Mutations in an antibody Fv modelled against a nucleotidyltransferase domain-containing protein

The target is a nucleotidyltransferase domain-containing protein from Sulfobacillus thermosulfidooxidans.

Target sequence: MDRSAILHDYIQKMVAVGHPEAIVVFGSEANHTANDESDFDFLVIEQNADPPRQRAIKYQMALRPRIIASDILVRTPEELQQAVAEGNPVMREILQKGRWVYGESSTFTTS

Starting Fv, numbered sequentially along each chain: VH: QVQLVQSGAEVKKPGASVKLSCKASGYSFTKYQIHWVRQAPGQSLEWLGWIQPLINVTQYSQKFQDRVTITRDTSARTSYMELSSLRSGDTAVYFCAREQRPELFHVLAYWGKGTLVTVSS VL: DIQMTQSPDSLAVSLGERATINCKSSQSISDSFIDFSDLAWYQQKPGQPPKVLIYWESNRISGVPDRFSASGSGTDFTLTISSLQAADVAVYYCHQDYGNIGTFGQGTKVEIK

The predicted pose of the binder on its target:
């Protein structure tokens, strides 16, 4: 199983269905503790007026049929700015130690 | 084209603070981290920290975390670095730099010209 | 923070000869997310900001001449200039960004012998 190729495919699929400002990979994949049974953990940053529980549905549907189980959190920039300002330790760790993987397509292979 | 324009040279006394600016142009300011790096005369480069402007989240070097604060103003497309409790060893050129990409590169591809800060008694 | 140690501190090499610069990290910087180490090489000429040459161990930035190459993994890394030219006189730095916390080596000055 090529987990890196699947991860990048999932990122592309999520970008195709949403309008993310950024995507952050966190958890075991980002801290180098992942194994073949590990889930992917994504924080998707986007402007979104939907109730929080509904925001992830389009992303979850985009990844079907799923090869690797994936947890998807969706937050607005304003929600994350507030969480950082309040000292939320979980969001701070995700944002500081997570791998920021989307703002544009990969630049070393494009053009 | 990506440009990072830094504020002018500063002369400070020990114990003071300095706040430097780095104005960005030619790209979407919130999509890329800004890093701050310094170089004392004849010395190596020292990384101070980064800011991600979209969220206003920062990370600092362990050596400097008690004295450095990196901020931004998104409407002015400007990052600031403040260093407090200055000492003579803080005399250096202070660079801002933008990362190559948020995706797969963790390299500093675009650099300002630097700002000389001189700390003298 | 991860410490980066370069050797030698300075190096004099005749034109057309090989220059070799070593860099050692205080712990492994292998990054399974990218399948490389989080290691880059920078060139700095007097009065200029640094310029990135190579990222992720051995990947050359577009426009960097083929005479620059790099290798290594884990904790031990090497920058090689296969045939030194006058334009290559500079200070070279390795830099790691493992875990989003960066550090630079102390630098290696390369001069013409």
């Amino acid at each position: 199983m090529d987990r890196s190729a699947i991860l990048h495919d999932y990122i592309q699929k999520m970008v195709a269905v949403g309008h993310p400002e950024a995507i952050v990979v966190f958890g075991s994949e980002a801290n180098h503790t992942a194994n073949d049974e590990s889930d992917f953990d994504f924080l998707v940053i986007e402007q979104n007026a939907d109730p929080p529980r509904q925001r992830a549905i389009k992303y979850q549907m985009a990844l079907r049929p799923r090869i690797i189980a994936s947890d998807i959190l969706v937050r607005t920039p304003e929600e994350l700015q507030q969480a950082v300002a309040e000292g939320n330790p979980v969001m701070r760790e995700i944002l500081q130690k997570g791998r920021w993987v989307y703002g544009e397509s990969s630049t070393f292979t494009t053009s | 084209q990506v440009q990072l324009v830094q504020s002018g040279a500063e002369v400070k006394k020990p114990g003071a603070s300095v706040k430097l600016s780095c104005k960005a142009s030619g790209y979407s300011f919130t999509k890329y981290q800004i890093h701050w790096v310094r170089q004392a005369p004849g010395q190596s480069l020292e990384w101070l920290g980064w800011i991600q402007p979209l969220i206003n989240v920062t990370q600092y070097s362990q050596k400097f975390q008690d004295r450095v604060t990196i901020t931004r103003d998104t409407s002015a497309r400007t990052s600031y670095m403040e260093l407090s409790s200055l000492r003579s060893g803080d005399t250096a050129v202070y660079f801002c730099a933008r990362e190559q990409r948020p995706e797969l590169f963790h390299v500093l591809a675009y650099w300002g010209k630097g700002t000389l800060v001189t700390v003298s008694s | 923070d991860i410490q980066m140690t370069q050797s030698p501190d300075s190096l004099a090499v005749s034109l057309g000869e090989r220059a070799t610069i070593n860099c050692k990290s205080s712990q492994s910087i292998s990054d399974s997310f990218i399948d490389f180490s989080d290691l880059a090489w920078y060139q700095q000429k007097p009065g200029q900001p640094p310029k990135v040459l190579i990222y992720w161990e051995s990947n050359r930035i577009s426009g960097v001449p083929d005479r620059f190459s790099a290798s290594g993994s884990g904790t031990d890394f090497t920058l090689t200039i296969s045939s030194l030219q006058a334009a290559d006189v500079a200070v070279y730095y390795c830099h790691q960004d493992y875990g989003n916390i960066g550090t630079f080596g102390q630098g290696t000055k390369v001069e013409i012998k």

All structures and outcomes described here are computed predictions, and none is an experimental measurement.

The first design adds heavy-chain Y32H, V57P and L104H to the starting Fv. Its predicted hold on the target is far looser. Beforehand, Y32 hydrogen-bonds to target E104, V57 rests on target L95 and L104 grazes target F108. The variant has no reliable pose, so the loss cannot be traced to one mutation.

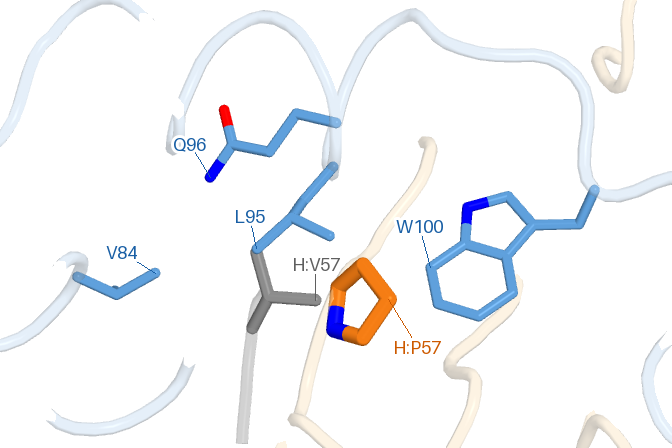
Heavy-chain V57P near target V84, L95, Q96 and W100, with the old side chain gray, the new one orange and the target blue. Here and below, any dashes link polar atoms that lie close in one sampled model; the text goes by what most predictions agree on, which may be fewer bonds.

In predicted binding, the design with heavy-chain F105L and light-chain F33M and Y98F is greatly impaired. All three original rings touch the target: F105 meets F108, Y98 meets H32, and F33 lies against L7, V25, E29, R99 and V101. Losing two aromatic rings may cost packing, but no dependable pose is available to confirm this.

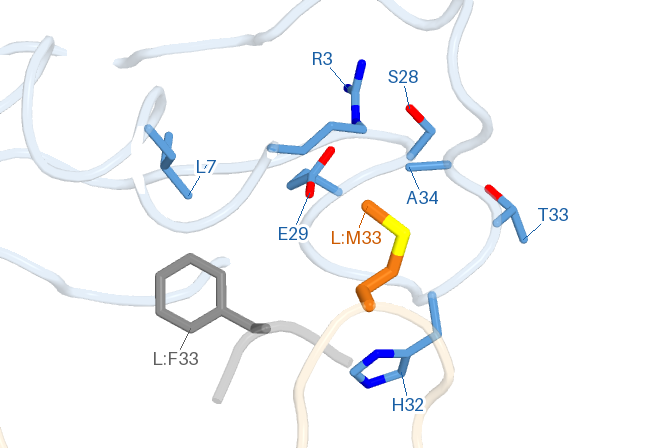
Light-chain F33M overlaid on the earlier pose, near target R3, L7, E29 and H32.

Carrying heavy-chain V57I, R101L and F105Y, the next design is predicted to outperform the running best. In CDR-H2, V57 reaches only target L95, whereas I57, one carbon larger, also contacts V84, R92 and Q96. Heavy-chain 101 is peripheral before and after, and Y105 gives up the packing on target F108. Target V101 now meets heavy-chain L104 in place of light-chain F33. Fuller packing at 57 is a plausible cause, though not isolated. All three mutations are carried forward.

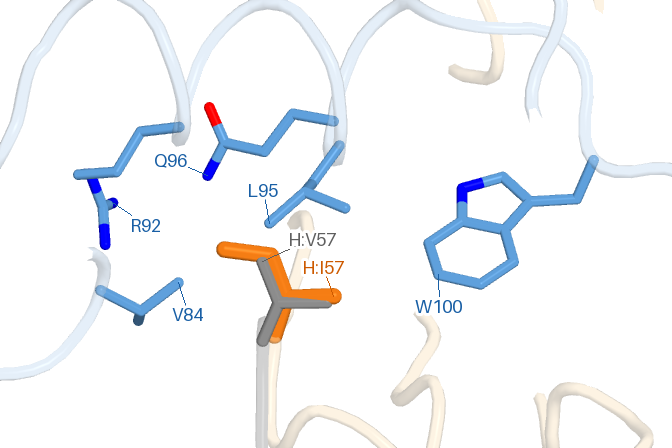
Heavy-chain V57I with target V84, R92, L95, Q96 and W100.

For heavy-chain I55L with L104I, predicted binding is much lower. In the running best, I55 sits against target I45, P77 and L80, and L104 against target V101. Both swaps preserve size and hydrophobicity while moving a branch point, which suggests that shape matters at one or both sites. The variant's pose is too uncertain to say which.

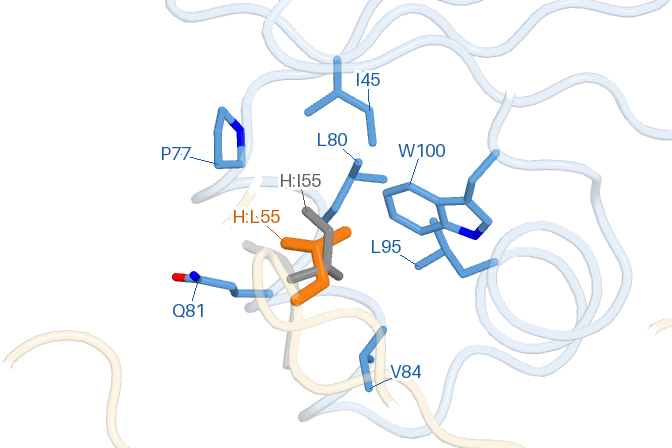
Heavy-chain I55L near target I45, P77 and L80.

The mutations are next light-chain D38E, S58N and Y98I. The modelled grip on the target is looser. E38 keeps the salt bridge to target R99, I98 still touches target H32, and position 58 makes no lasting contact in either form. Heavy-chain I57 loses target R92, but the largely preserved contacts do not clearly explain the decline.

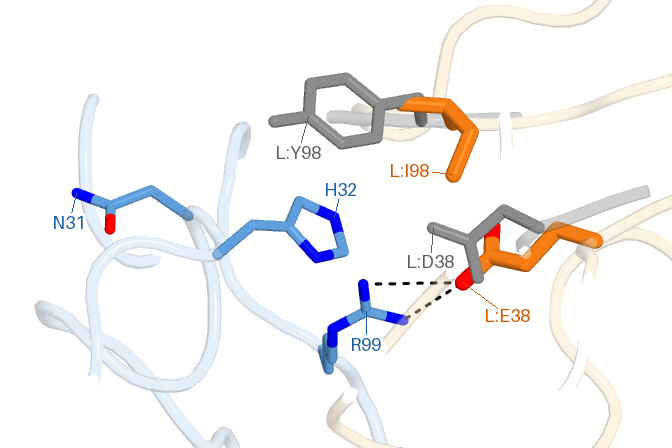
Light-chain D38E and Y98I with target N31, H32 and R99.

Binding by the variant with heavy-chain I55V and light-chain Y98L is predicted to be improved. The smaller V55 keeps target L80 and trades I45 and P77 for L95 and W100, while neighbouring heavy-chain L54 picks up I45. Light-chain L98 lets go of target H32. CDR-H2 may settle more snugly on this hydrophobic surface, although the two effects are not separated. This design becomes the running best.

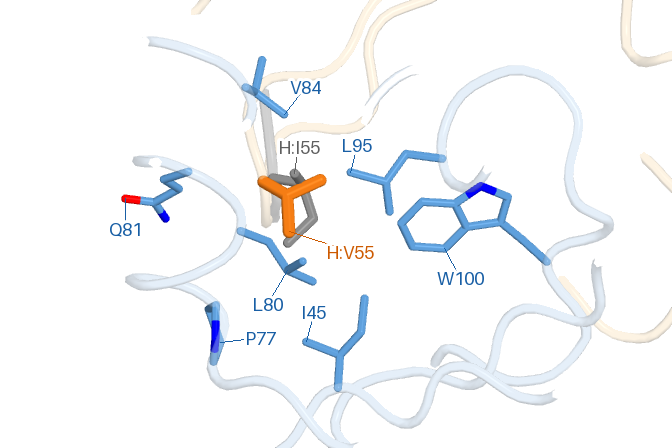
Heavy-chain I55V with target I45, P77, L80, L95 and W100.

With heavy-chain Y32P and light-chain D31E and Y55F, the Fv roughly matches the running best in predicted binding. P32 lacks the tyrosine's hydrogen bond to target E104, while E31 preserves the salt bridge to target R99 and F55 gains a contact with target F108. Heavy-chain K31 engages target E21 and Y102, and heavy-chain L54 releases target I45. Gains and losses may cancel, and the mutations are not kept.

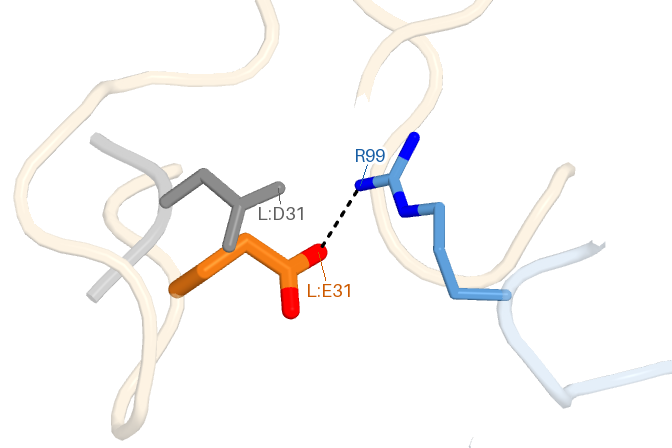
Light-chain D31E beside target R99.

For heavy-chain V55E and L104W together with light-chain D31Q, computed binding is far lower. E55 puts a charge where valine packs on target L80, L95 and W100. W104 adds bulk where leucine touches target V101 and makes a backbone hydrogen bond to R99, and Q31 removes a charge paired with that arginine. Any of these could be responsible, and no trustworthy pose emerges.

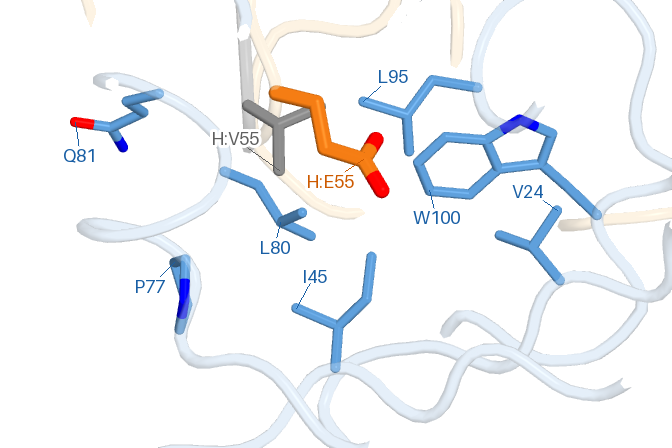
Heavy-chain V55E overlaid on the earlier pose, near target L80, L95 and W100.

Another design combines heavy-chain N56M and I57N with light-chain Y55Q. Its predicted hold is much looser. N56 only brushes target V84, and light-chain Y55 has no stable contact. Suspicion therefore falls on placing a polar amide where I57 packs against target V84, R92, L95 and Q96, though the variant cannot be positioned with confidence.

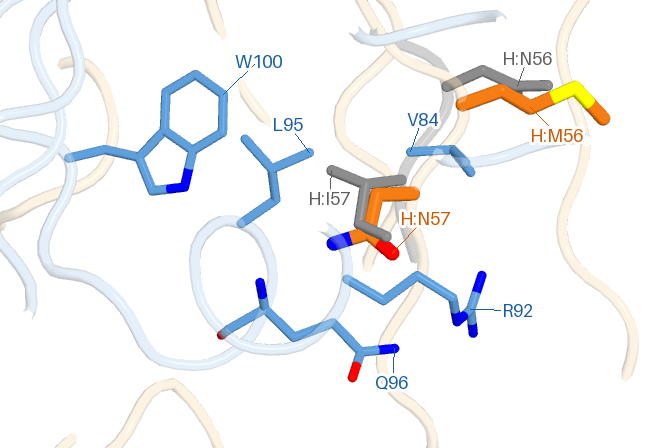
Heavy-chain I57N and N56M overlaid on the earlier pose, near target V84, R92, L95 and Q96.

In modelled binding, the heavy-chain W50T, P102W and Y105E variant is severely impaired. T50 loses the tryptophan's packing on target Q96, W102 moves from the proline's contact with target G103 to T107 and F108, and position 105 stays out of steady contact. Heavy-chain Q59 and L101 gain contacts with target Q96 and V101, respectively. These additions may fail to replace the broad ring at 50 or the rigid proline in CDR-H3.

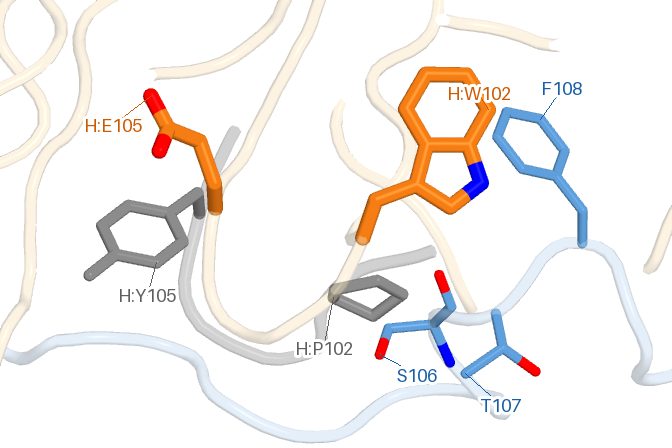
Heavy-chain P102W and Y105E near target S106, T107 and F108, with the earlier binder overlaid on the new pose.

Bearing heavy-chain Q52N and light-chain D31F and F33L, the Fv is expected to underperform the running best by a wide margin. The mutations shorten a side chain resting on target W100, remove a salt bridge to target R99 and replace a ring lying on target L7, V25 and R99. Without a credible pose, their shares remain unknown.

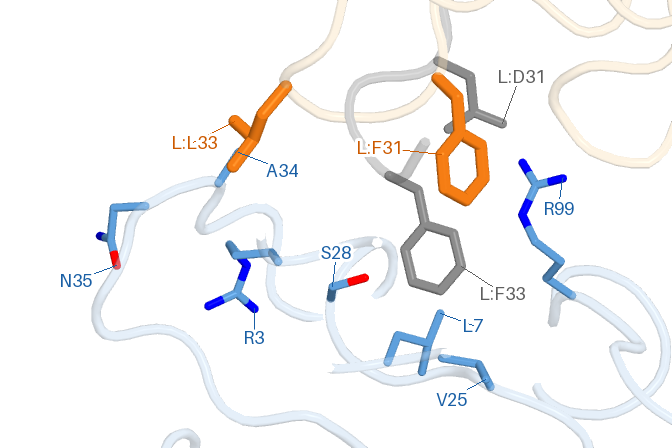
Light-chain F33L and D31F overlaid on the earlier pose, near target L7, V25 and R99.

For light-chain F33Y alone, predicted binding is higher. Phenylalanine in this CDR-L1 position packs on target L7, V25 and R99. Tyrosine keeps V25, hydrogen-bonds to the target backbone at F26 and D41, and makes a backbone hydrogen bond to R3. Heavy-chain L101, P102 and L104 also gain packing on target V101, F108 and L7, respectively. The added hydroxyl probably anchors the ring to polar groups that phenylalanine cannot satisfy. The mutation joins the running best.

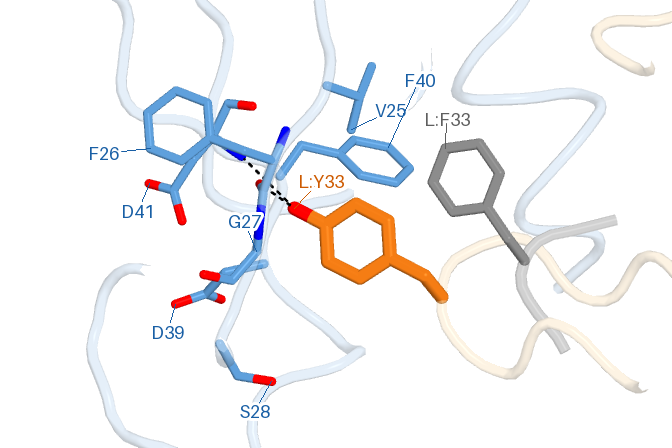
Light-chain F33Y with target V25, F26 and D41.

The following design introduces heavy-chain K31R and Q52G and light-chain R60G. The computed grip is far looser. Beforehand, K31 forms a salt bridge and a hydrogen bond with target E21, Q52 lies on target W100, and R60 hydrogen-bonds to the backbone of target S111. The glycines remove two interacting side chains and may loosen their loops, but no reliable pose tests this idea.

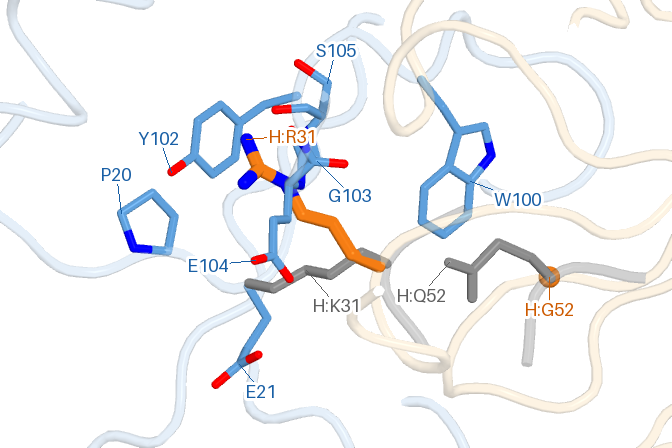
Heavy-chain K31R and Q52G overlaid on the earlier pose, near target E21, W100 and G103.

Predicted binding of the heavy-chain I57L variant is greatly impaired. Leucine retains target V84, L95 and Q96 but loses R92, and the pose shifts. Heavy-chain V55 leaves target L95, and heavy-chain Q100 and P102 leave target F108, despite new contacts at target Y102. Because the two side chains are isomers, this single mutation suggests that isoleucine's shape helps seat the whole Fv.

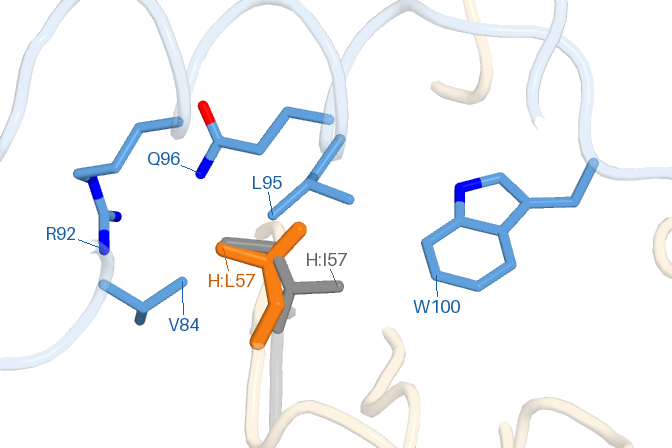
Heavy-chain I57L with target V84, R92, L95 and Q96.

A design pairing heavy-chain I57W with light-chain Y33A falls far short of the running best in predicted binding. Tryptophan may be too large for the site that I57 fills beside target V84 and L95, and alanine lacks both the ring and the hydroxyl used near target V25 and F26. The model finds no convincing pose, leaving both explanations open.

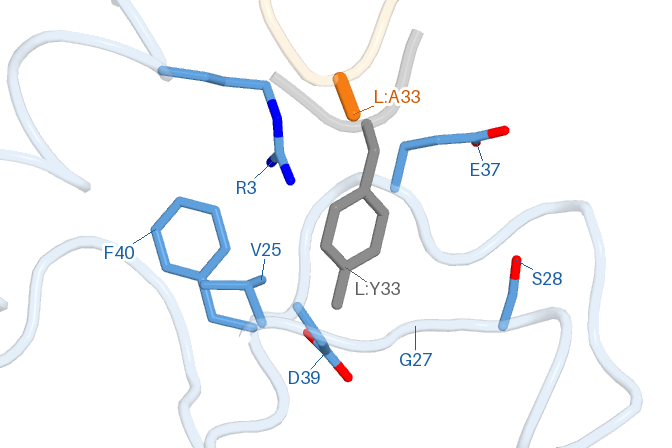
Light-chain Y33A overlaid on the earlier pose, near target R3, V25 and F40.

For heavy-chain I57L with light-chain Y33R and F36L, expected binding is much lower. L57 again misses target R92, and heavy-chain V55 again loses target L95. R33 still interacts with target R3, V25 and F26, but drops the bond to D41 and brings a positive charge close to R99. L36 only skims target S4, where phenylalanine packs. Since I57L is very costly alone, the cost of the light-chain mutations is uncertain.

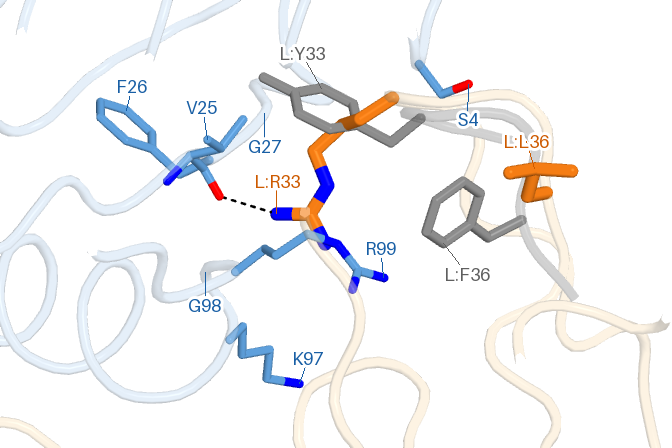
Light-chain Y33R and F36L with target S4, V25, F26 and R99.

With heavy-chain Y32R and I57P, the predicted hold on the target is far looser. R32 forms a salt bridge with target E104 in place of the tyrosine's hydrogen bond to its backbone. P57 touches target L95 and W100 but abandons V84, R92 and Q96. The pose shifts, and CDR-H3 loses packing on target F108 and a hydrogen bond to target W100. The resemblance to I57L points toward position 57, without isolating it.

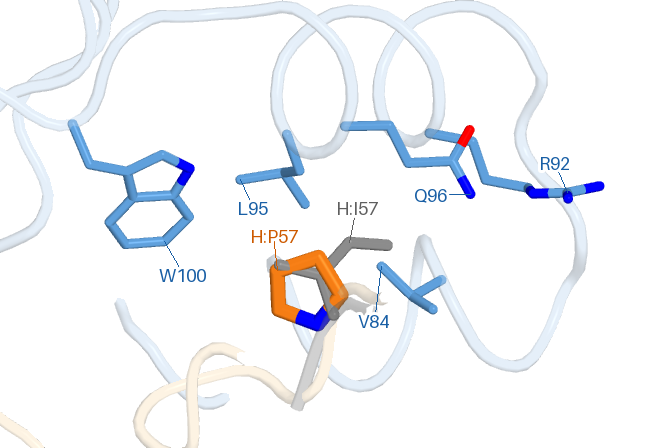
Heavy-chain I57P with target V84, R92, L95, Q96 and W100.

The overall best design carries heavy-chain I55V, V57I, R101L and F105Y and light-chain F33Y and Y98L. It is predicted to bind far better than the starting Fv, with a confidently modelled interface.

Final sequence: VH: QVQLVQSGAEVKKPGASVKLSCKASGYSFTKYQIHWVRQAPGQSLEWLGWIQPLVNITQYSQKFQDRVTITRDTSARTSYMELSSLRSGDTAVYFCAREQLPELYHVLAYWGKGTLVTVSS VL: DIQMTQSPDSLAVSLGERATINCKSSQSISDSYIDFSDLAWYQQKPGQPPKVLIYWESNRISGVPDRFSASGSGTDFTLTISSLQAADVAVYYCHQDLGNIGTFGQGTKVEIK

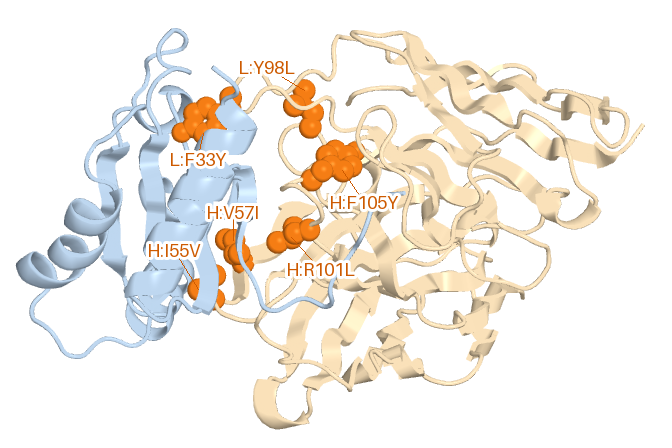
The final complex, with the target pale blue, the binder pale orange and side chains differing from the start as orange spheres.

Against this target, the predictions favor closely fitted hydrophobic side chains in CDR-H2: isoleucine at heavy-chain 57 against target V84, R92, L95 and Q96, and valine at heavy-chain 55 against target L80, L95 and W100. In CDR-L1 they favor tyrosine at light-chain 33, which combines packing with hydrogen bonds to the target backbone, and acidic residues at 31 and 38 facing target R99. With less direct evidence, they favor keeping heavy-chain L104 on target L7 and V101, W50 on target Q96, Q52 on target W100, P102 on target F108 and K31 paired with target E21.

The clearest substitution to avoid is leucine at heavy-chain 57. Proline, polar or bulky residues there, a charge at heavy-chain 55, replacement of heavy-chain L104 and loss of the ring at light-chain 33 also accompany poor predictions, although only in combination with other mutations.